Biochemist: The target is the methanogenesis regulatory histidine kinase FilI from Methanothrix harundinacea: RDRLLSASAAASYSLLVNYDIDQIIIDVLQLLGEAVEADRAYIFENQTVDGEVLMSQRYEWTKGEVEPQINNPVLQSLPYHPDSSTFYEIISRGRPYVGLVKDLPESERAYLAPQGIVSILIVPIFVEDRLWGFIGFDDCHRERFWSNGEISVLQVAAGSIGGAFIR

The starting nanobody, numbered sequentially along its chain, is: DVQLVESGGGLVQPGGSLRLSCAASGFTFSRYAVGWFRQAPGKEREFIGAISGSGGRTYYAVSEKGRFTISRDNSKNTLYLQMNSLRPEDTAVYYCAASYYWTDLYDYDYWGQGTLVTVSS

Co-folded model of the target and the binder:
């Protein structure tokens, strides 16, 4: 907990004072991912194409030998599938998406289980009241509980990231 | 219609034990994490703990460690809270709640009406 608070503060400071947003975001993902003991941390950015909202993975940090997903073409220009998934409805309202993959609906498990994800936490990133994208954290080994304290600190960090993209 | 109905509350002496039940209907119980909250008079609602949809994992708030046990029986659509070594400070209305996600966030999807527990001589 103290590690996560310290990591969030350091991440927020780095986002305020640095000019190379791409490198700073990667450093932030490592800092936060290590603090919560995740196996992956990542950021997806939304784009609107012909009236459809698509998501693309832009940044990733992985712990040790965990298989990276950053070069997985399936994770580029991916539609949210709102008719078969509640994911978009949840995060577009500002709500964290969190849980054990085995307990999630089939439509959501179909995306997550092939990536080796056991527990997941996703926090939406808003820029000017618009869902810009999200930051996510995977645990590929443990059926873990994501506490309100952890989620709240990560929500603050997501806001800092959103602020950096405005600039 | 989604319903969560708590039962088992009542008057108990300090040091005693009480088992609360929460009967669920109107949704696929095993797909939801379920938890217990309580609210003492004049205080904010407090998270006690939660158990995952399959019942494989439990989480307890630090303040309740060792005295309370959460369990569920998915075949009976029922959540339980076993409370031991009760103190006057445990006097509160106890609520069960269900969430699509296993978490201690306030935004649980469904809530029961509560059952009163009074710990007093």
């Amino acid at each position: 907990r103290d590690r996560l608070l310290s990591a969030s503060a350091a991440a927020s400071y780095s986002l305020l004072v640095n000019y190379d947003i791409d490198q700073i975001i990667i450093d932030v993902l490592q800092l936060l991912g290590e603090a919560v003991e995740a196996d992956r941390a990542y950021i997806f950015e939304n784009q609107t194409v012909d009236g459809e909202v698509l998501m693309s993975q832009r940044y990733e940090w992985t712990k040790g030998e965990v298989e990276p997903q950053i070069n997985n073409p399936v994770l580029q220009s991916l539609p949210y599938h709102p008719d078969s998934s509640t994911f978009y409805e949840i995060i577009s309202r500002g709500r964290p998406y969190v849980g054990l993959v085995k307990d999630l609906p089939e439509s959501e498990r179909a995306y997550l289980a092939p990536q080796g994800i056991v527990s997941i936490l996703i926090v939406p990133i808003f820029v000017e009241d618009r869902l810009w994208g999200f930051i996510g954290f995977d645990d590929c080994h443990r059926e873990r509980f994501w506490s309100n304290g952890e989620i709240s600190v990560l929500q603050v960090a997501a806001g800092s990231i959103g602020g950096a993209f405005i600039r | 219609d989604v319903q969560l109905v708590e039962s088992g509350g009542g008057l108990v002496q300090p040091g005693g034990s009480l088992r609360l039940s929460c009967a669920a209907s109107g949704f696929t119980f095993s797909r939801y994490a379920v938890g217990w909250f309580r609210q003492a008079p004049g205080k904010e609602r407090e998270f006690i703990g939660a158990i995952s949809g399959s019942g494989g994992r439990t989480y307890y708030a630090v303040s309740e460690k060792g005295r309370f046990t959460i369990s569920r029986d998915n075949s009976k659509n029922t959540l339980y809270l076993q409370m031991n070594s009760l103190r006057p400070e445990d006097t509160a209305v106890y609520y069960c709640a269900a969430s699509y996600y296993w978490t201690d966030l306030y935004d649980y999807d469904y809530w029961g009406q509560g059952t009163l527990v009074t710990v007093s001589s």

All structures and binding effects discussed here are computed, not measured.

What does G53T+L105Y do?

Structural biologist: It scores just as poorly as its parent, the starting design. Neither has a reliable predicted position on the target, so these CDR2 and CDR3 mutations have no contacts to interpret.

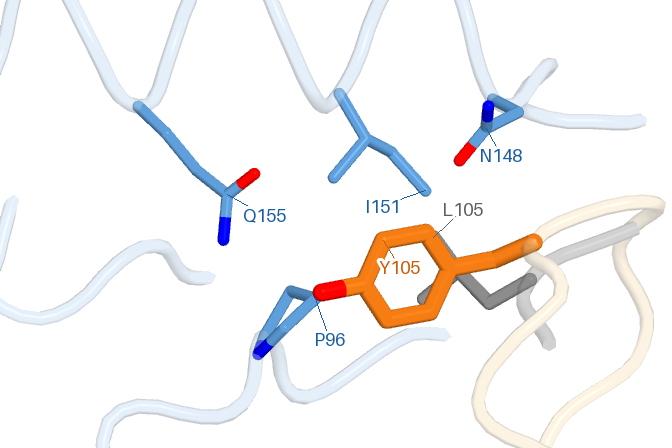
L105Y with target Pro96, Asn148, Ile151 and Gln155, showing the old side chain in gray, the new in orange and target residues in blue. Throughout, dashed lines are the polar contacts of just the one model drawn; only those that persist from model to model count as bonds in the text.

Biochemist: What about S54W+W102M+T103V+D104H+D109K?

Structural biologist: The prediction is no better. Enlarging a CDR2 residue and rewriting much of CDR3, including two acidic residues, still leaves the placement uncertain.

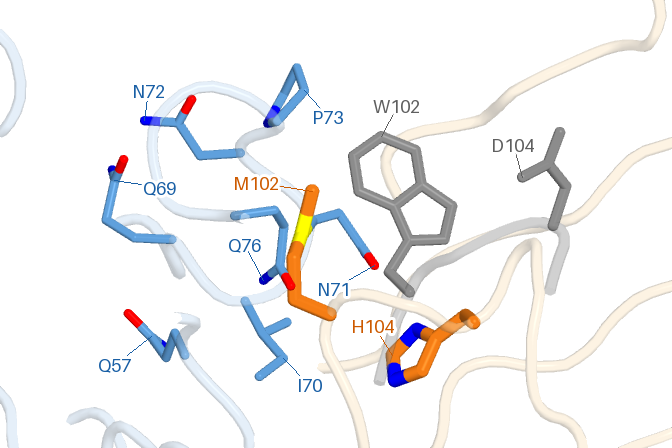
W102M+D104H with target Gln69, Ile70, Asn71 and Asn72, the old binder laid onto the new pose.

Biochemist: And G53T+L105Y+Y106S?

Structural biologist: It comes out level with the start. With a small serine replacing the CDR3 ring at 106, the model again settles on no binding mode.

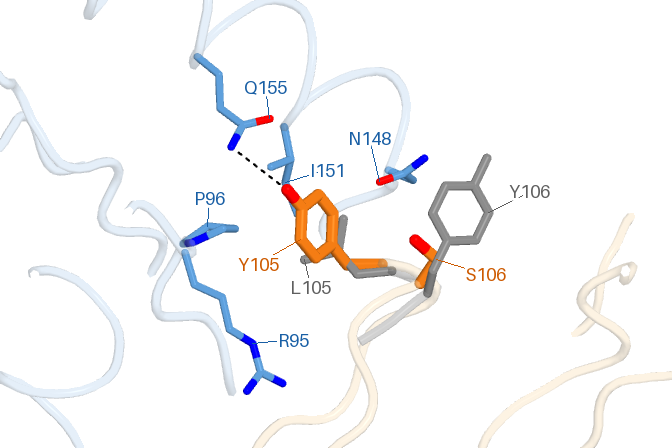
L105Y+Y106S with target Arg95, Pro96, Asn148, Ile151 and Gln155.

Biochemist: How does G53T+R57S+L105Y fare?

Structural biologist: By the model, it is no more likely to bind. This combination removes a positive charge from CDR2, but no dependable complex emerges.

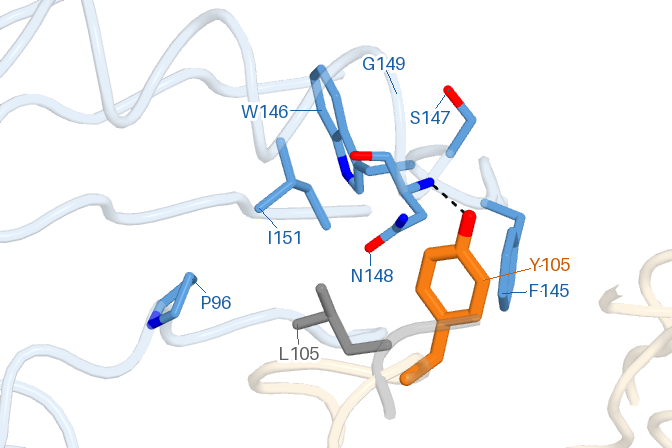
L105Y with target Pro96, Phe145, Asn148 and Ile151.

Biochemist: And R57Y+D104H+L105H+D109T?

Structural biologist: It scores equally poorly. The new aromatic and polar side chains yield no trustworthy contacts, and the starting design remains the parent.

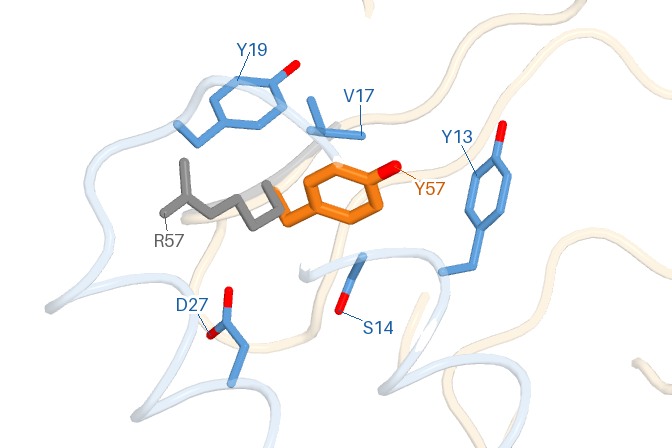
R57Y with target Tyr13, Val17, Tyr19 and Asp27, the old binder laid onto the new pose.

Biochemist: What happens with G53Y+R57S+Y100R+L105Y+D107E?

Structural biologist: The modelled interface improves greatly, and this becomes the parent. The nanobody now has a defined site. Its Tyr105 lies against target Pro96, Asn148, Ile151 and Gln155 and hydrogen-bonds to that glutamine, which a leucine side chain cannot do. In CDR2, Tyr53 rests on target Leu100 and Ser57 grazes target Glu143, while binder Arg100 and Glu107 make no lasting contact. Tyr105 looks useful, but earlier candidates carry it without benefit, so the credit belongs to the combination.

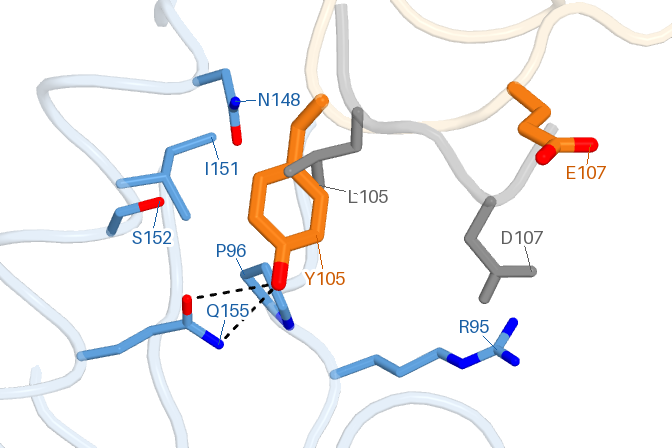
L105Y+D107E with target Arg95, Pro96, Asn148, Ile151 and Gln155.

Biochemist: What does Y53T+Y108F do to that parent?

Structural biologist: It comes out far ahead in the prediction, and both mutations carry forward. Binder residue 53 gives up its packing against target Leu100 and only brushes target Lys102 and Asp103. A small polar residue may suit that charged edge better than a bulky ring. Binder residue 108 has no stable contact in either form, though the two effects are not separated here.

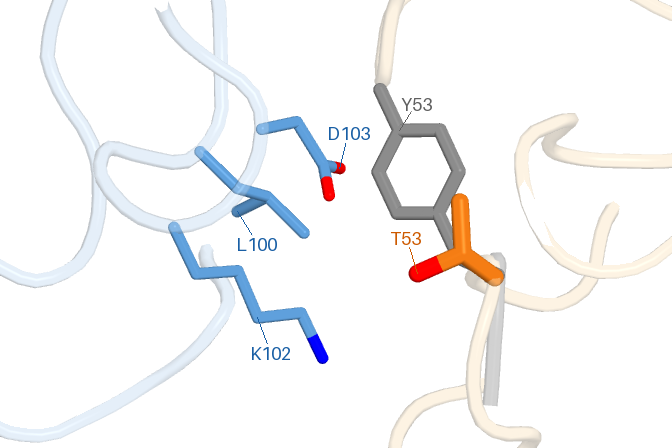
Y53T with target Leu100, Lys102 and Asp103.

Biochemist: And S99T+E107D?

Structural biologist: It scores far below the parent and is dropped. Neither original CDR3 residue holds on to the target, yet the model can no longer place the nanobody reliably. Lost side-chain contacts cannot explain that; perhaps the loop's shape is disturbed.

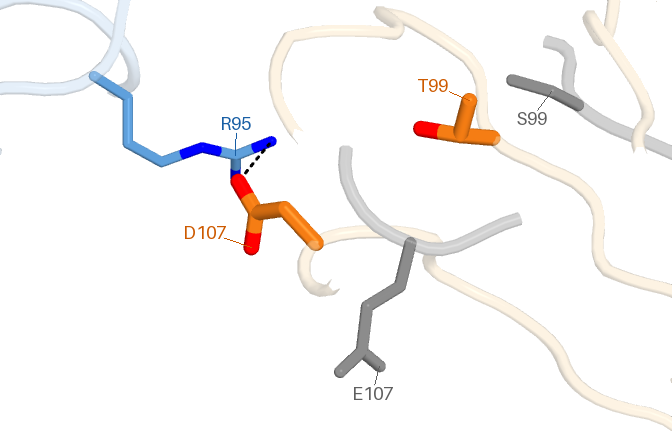
S99T+E107D with target Arg95.

Biochemist: What about V34M+V62D+F108Y?

Structural biologist: This candidate is more likely to bind, by the model, and becomes the parent. Met34 in CDR1, Asp62 in the framework and the restored Tyr108 in CDR3 all lack persistent target contacts, like the residues they replace. Binder Tyr106 gains packing against target Pro96, so the benefit may be indirect.

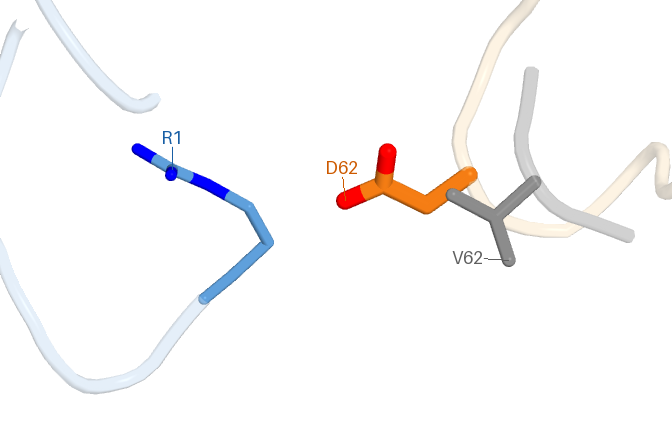
V62D with target Arg1.

Biochemist: How does A33H+S99V+R100K compare?

Structural biologist: The modelled interface deteriorates, so the parent stays. Binder His33 gains a hydrogen bond to target Asp103, and binder Asp104 settles against target Ser147. However, the hydrogen bonds from binder Thr53 to target Asp103 and binder Ser54 to target Lys102 disappear, as does the packing of binder Tyr106 on target Pro96. Binder positions 99 and 100 have no regular contact before or after. As with threonine, a branched valine at 99 may fit the loop poorly.

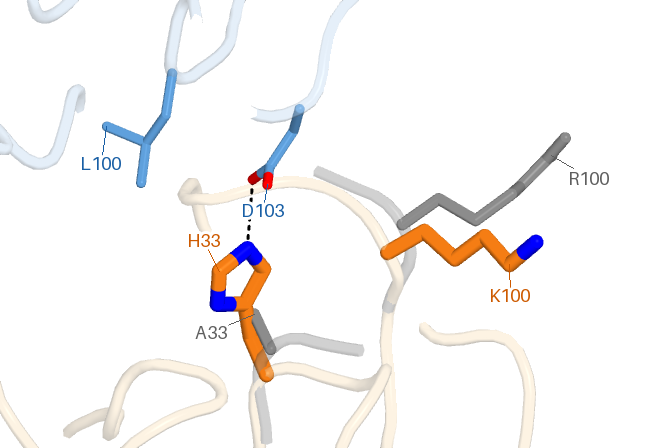
A33H+R100K with target Leu100 and Asp103.

Biochemist: And A33H+R100Y?

Structural biologist: It scores about the same as the parent and is not kept. Binder His33 hydrogen-bonds to target Asp103, and binder Tyr100 to that residue's backbone, both new contacts. The bonds from binder Thr53 and Ser54 are lost again, so gains and losses may cancel.

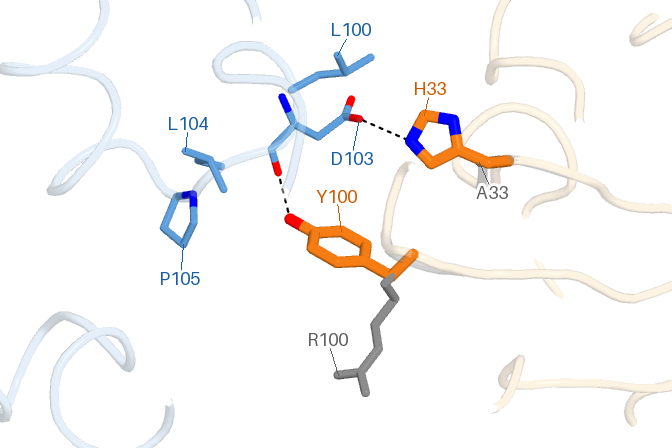
A33H+R100Y with target Leu100, Asp103, Leu104 and Pro105.

Biochemist: What comes of S54D+G55S+E107D?

Structural biologist: The prediction hardly moves, and the parent stands. Binder Asp54 turns a hydrogen bond with target Lys102 into a salt bridge. Binder Ser55 adds hydrogen bonds to target Lys102 and Glu143, and binder Thr53 also bonds to that lysine. Such polar contacts may barely repay the cost of displacing water. Binder Asp107, still without a steady partner, is tolerated here, which casts suspicion on S99T in the earlier collapse.

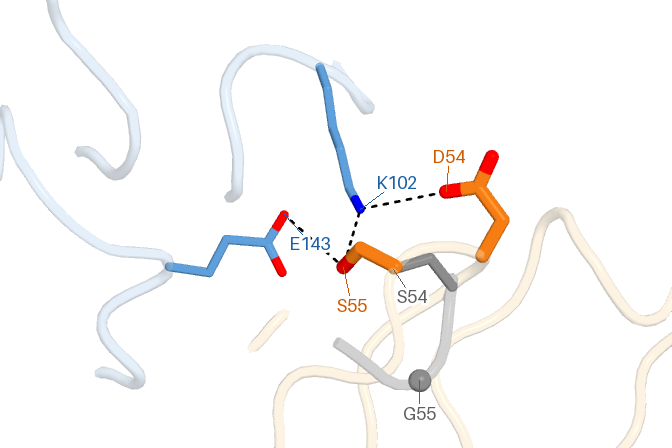
S54D+G55S with target Lys102 and Glu143.

Biochemist: And G56S+E107D?

Structural biologist: It comes out slightly behind in the prediction and is set aside. Binder Ser56 hydrogen-bonds to target Glu143, which the glycine only skims, while binder residue 107 stays unengaged. Losing glycine's flexibility could offset the bond, but either mutation might be responsible.

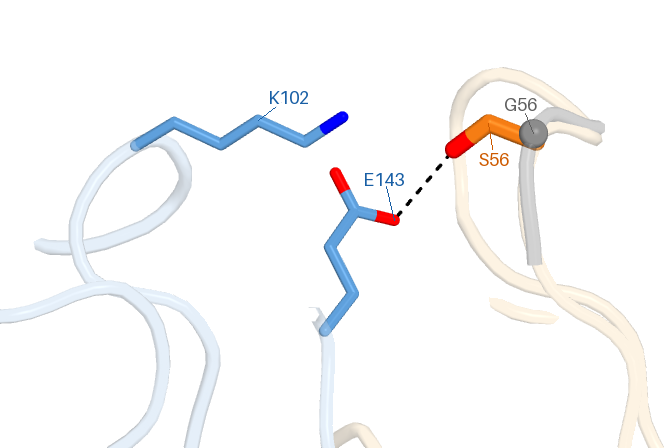
G56S with target Lys102 and Glu143.

Biochemist: What does R31D+A33H do?

Structural biologist: The modelled interface improves, making this the new parent. In CDR1, His33 hydrogen-bonds to target Asp103, where alanine has no polar group to offer. Binder Tyr59 gains packing against target Ser147, and binder Asp104 against target Ser147 and Asn148. The bonds from binder Thr53 and Ser54 go, and binder Tyr105 loses its packing with target Gln155 but keeps the hydrogen bond. Binder residue 31 makes no consistent contact with either charge. Since His33 brings no net gain in other combinations, I credit the pair.

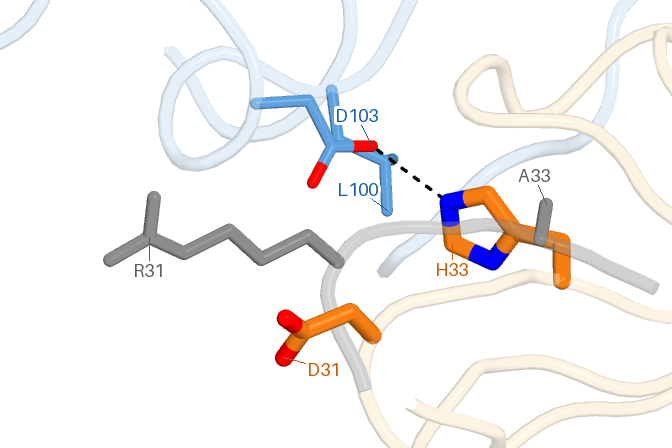
R31D+A33H with target Leu100 and Asp103.

Biochemist: What about Y105F alone?

Structural biologist: It scores about level with the parent, which keeps its tyrosine. Binder Phe105 loses the hydrogen bond but sits against target Pro96, Asn148, Ile151 and Gln155. Binder Tyr106 picks up packing with target Pro96, while binder Tyr59 loses it with target Ser147. This isolated change suggests that the hydroxyl is dispensable as long as the ring remains.

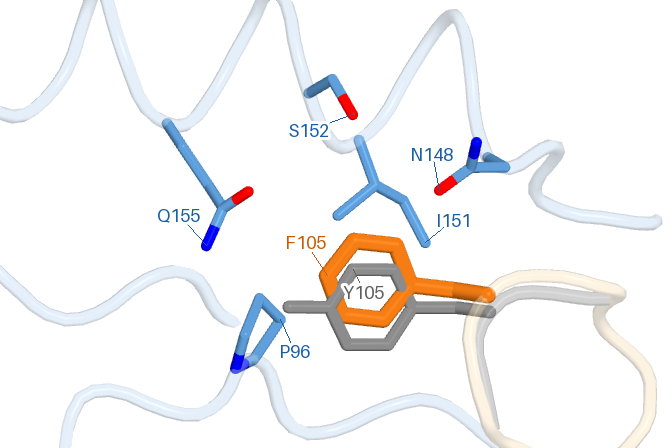
Y105F with target Pro96, Asn148, Ile151 and Gln155.

Biochemist: And D31S+T53D+R100K?

Structural biologist: By the model, it is about as likely to bind, and it is not adopted. Binder Asp53 forms a salt bridge with target Lys102, which threonine only grazes, but it also approaches the negative target Asp103. Attraction and repulsion plausibly balance. Binder residue 31 remains uninvolved, and binder Lys100 brushes target Asp103 as the arginine does.

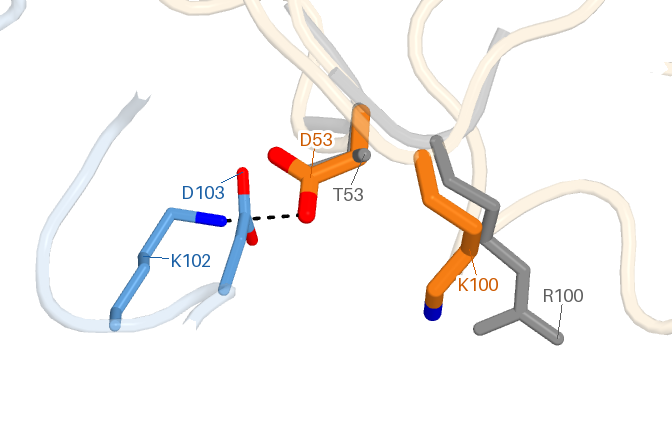
T53D+R100K with target Lys102 and Asp103.

Biochemist: How about D31S+T53D+R100Q?

Structural biologist: It comes out neither ahead nor behind, leaving the parent in place. Binder Asp53 meets the same mixed charges, and binder Ser31 has no partner. The neutral binder Gln100 touches target Asp103 just as lightly, suggesting that a positive charge there matters little in this setting.

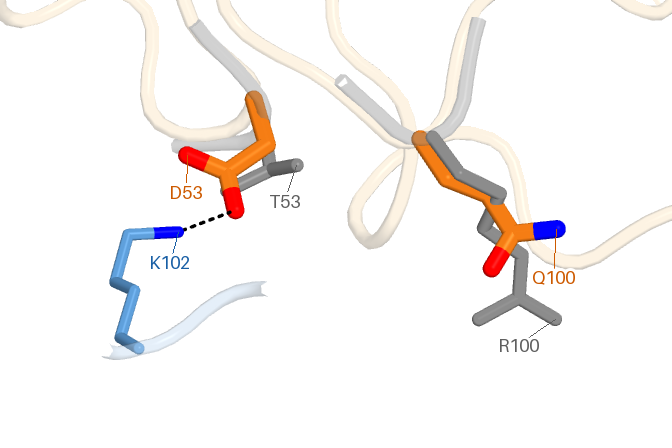
T53D+R100Q with target Lys102.

Biochemist: Which design is best overall?

Structural biologist: The one produced by R31D+A33H. It scores far above the start, has a confidently predicted interface, and altogether carries R31D+A33H+V34M+G53T+R57S+V62D+Y100R+L105Y+D107E.

Its sequence is: DVQLVESGGGLVQPGGSLRLSCAASGFTFSDYHMGWFRQAPGKEREFIGAISTSGGSTYYADSEKGRFTISRDNSKNTLYLQMNSLRPEDTAVYYCAASRYWTDYYEYDYWGQGTLVTVSS

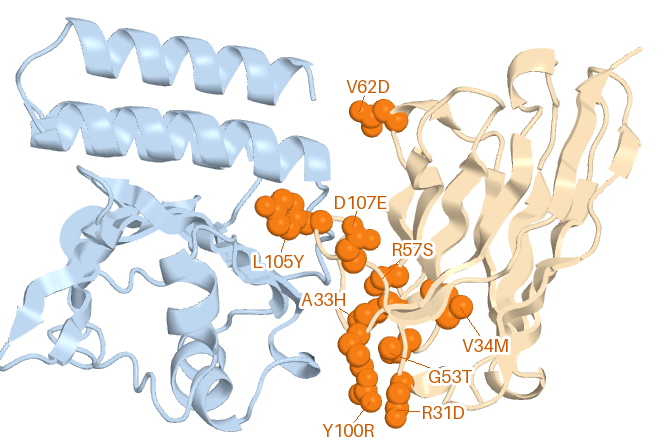
The whole final complex, with the target in pale blue, the binder in pale orange and side chains that differ from the start as orange spheres.

Biochemist: So what does this target want from a binder?

Structural biologist: The predictions favor aromatic and other nonpolar packing, supported by hydrogen bonds to the target's backbone. Binder Phe47, Ala50, Tyr59, Trp102 and Asp104 gather around target Phe145. CDR3 carries much of the rest: its Trp102 covers target Leu100, and its Thr103 and Tyr106 meet target Val98. Binder Trp102, Thr103 and Asp104 bond to the backbone of target Glu143, Trp146 and Asn148 respectively, and binder Tyr106 to that of target Pro96 and Val98. The case for keeping these residues rests on their contacts, since none is varied in a well-placed parent.

At binder position 105, the model accepts either tyrosine or phenylalanine against target Pro96 and the helix bearing Ile151. Near the charged edge, it favors designs with modest polar side chains: binder His33 for target Asp103, binder Ser57 for target Glu143, and probably threonine rather than tyrosine at 53.

Extra hydrogen bonds or salt bridges to target Lys102 and Glu143 bring no predicted gain in the combinations tried. Branched replacements for binder Ser99 look best avoided, although that inference comes from candidates with several mutations.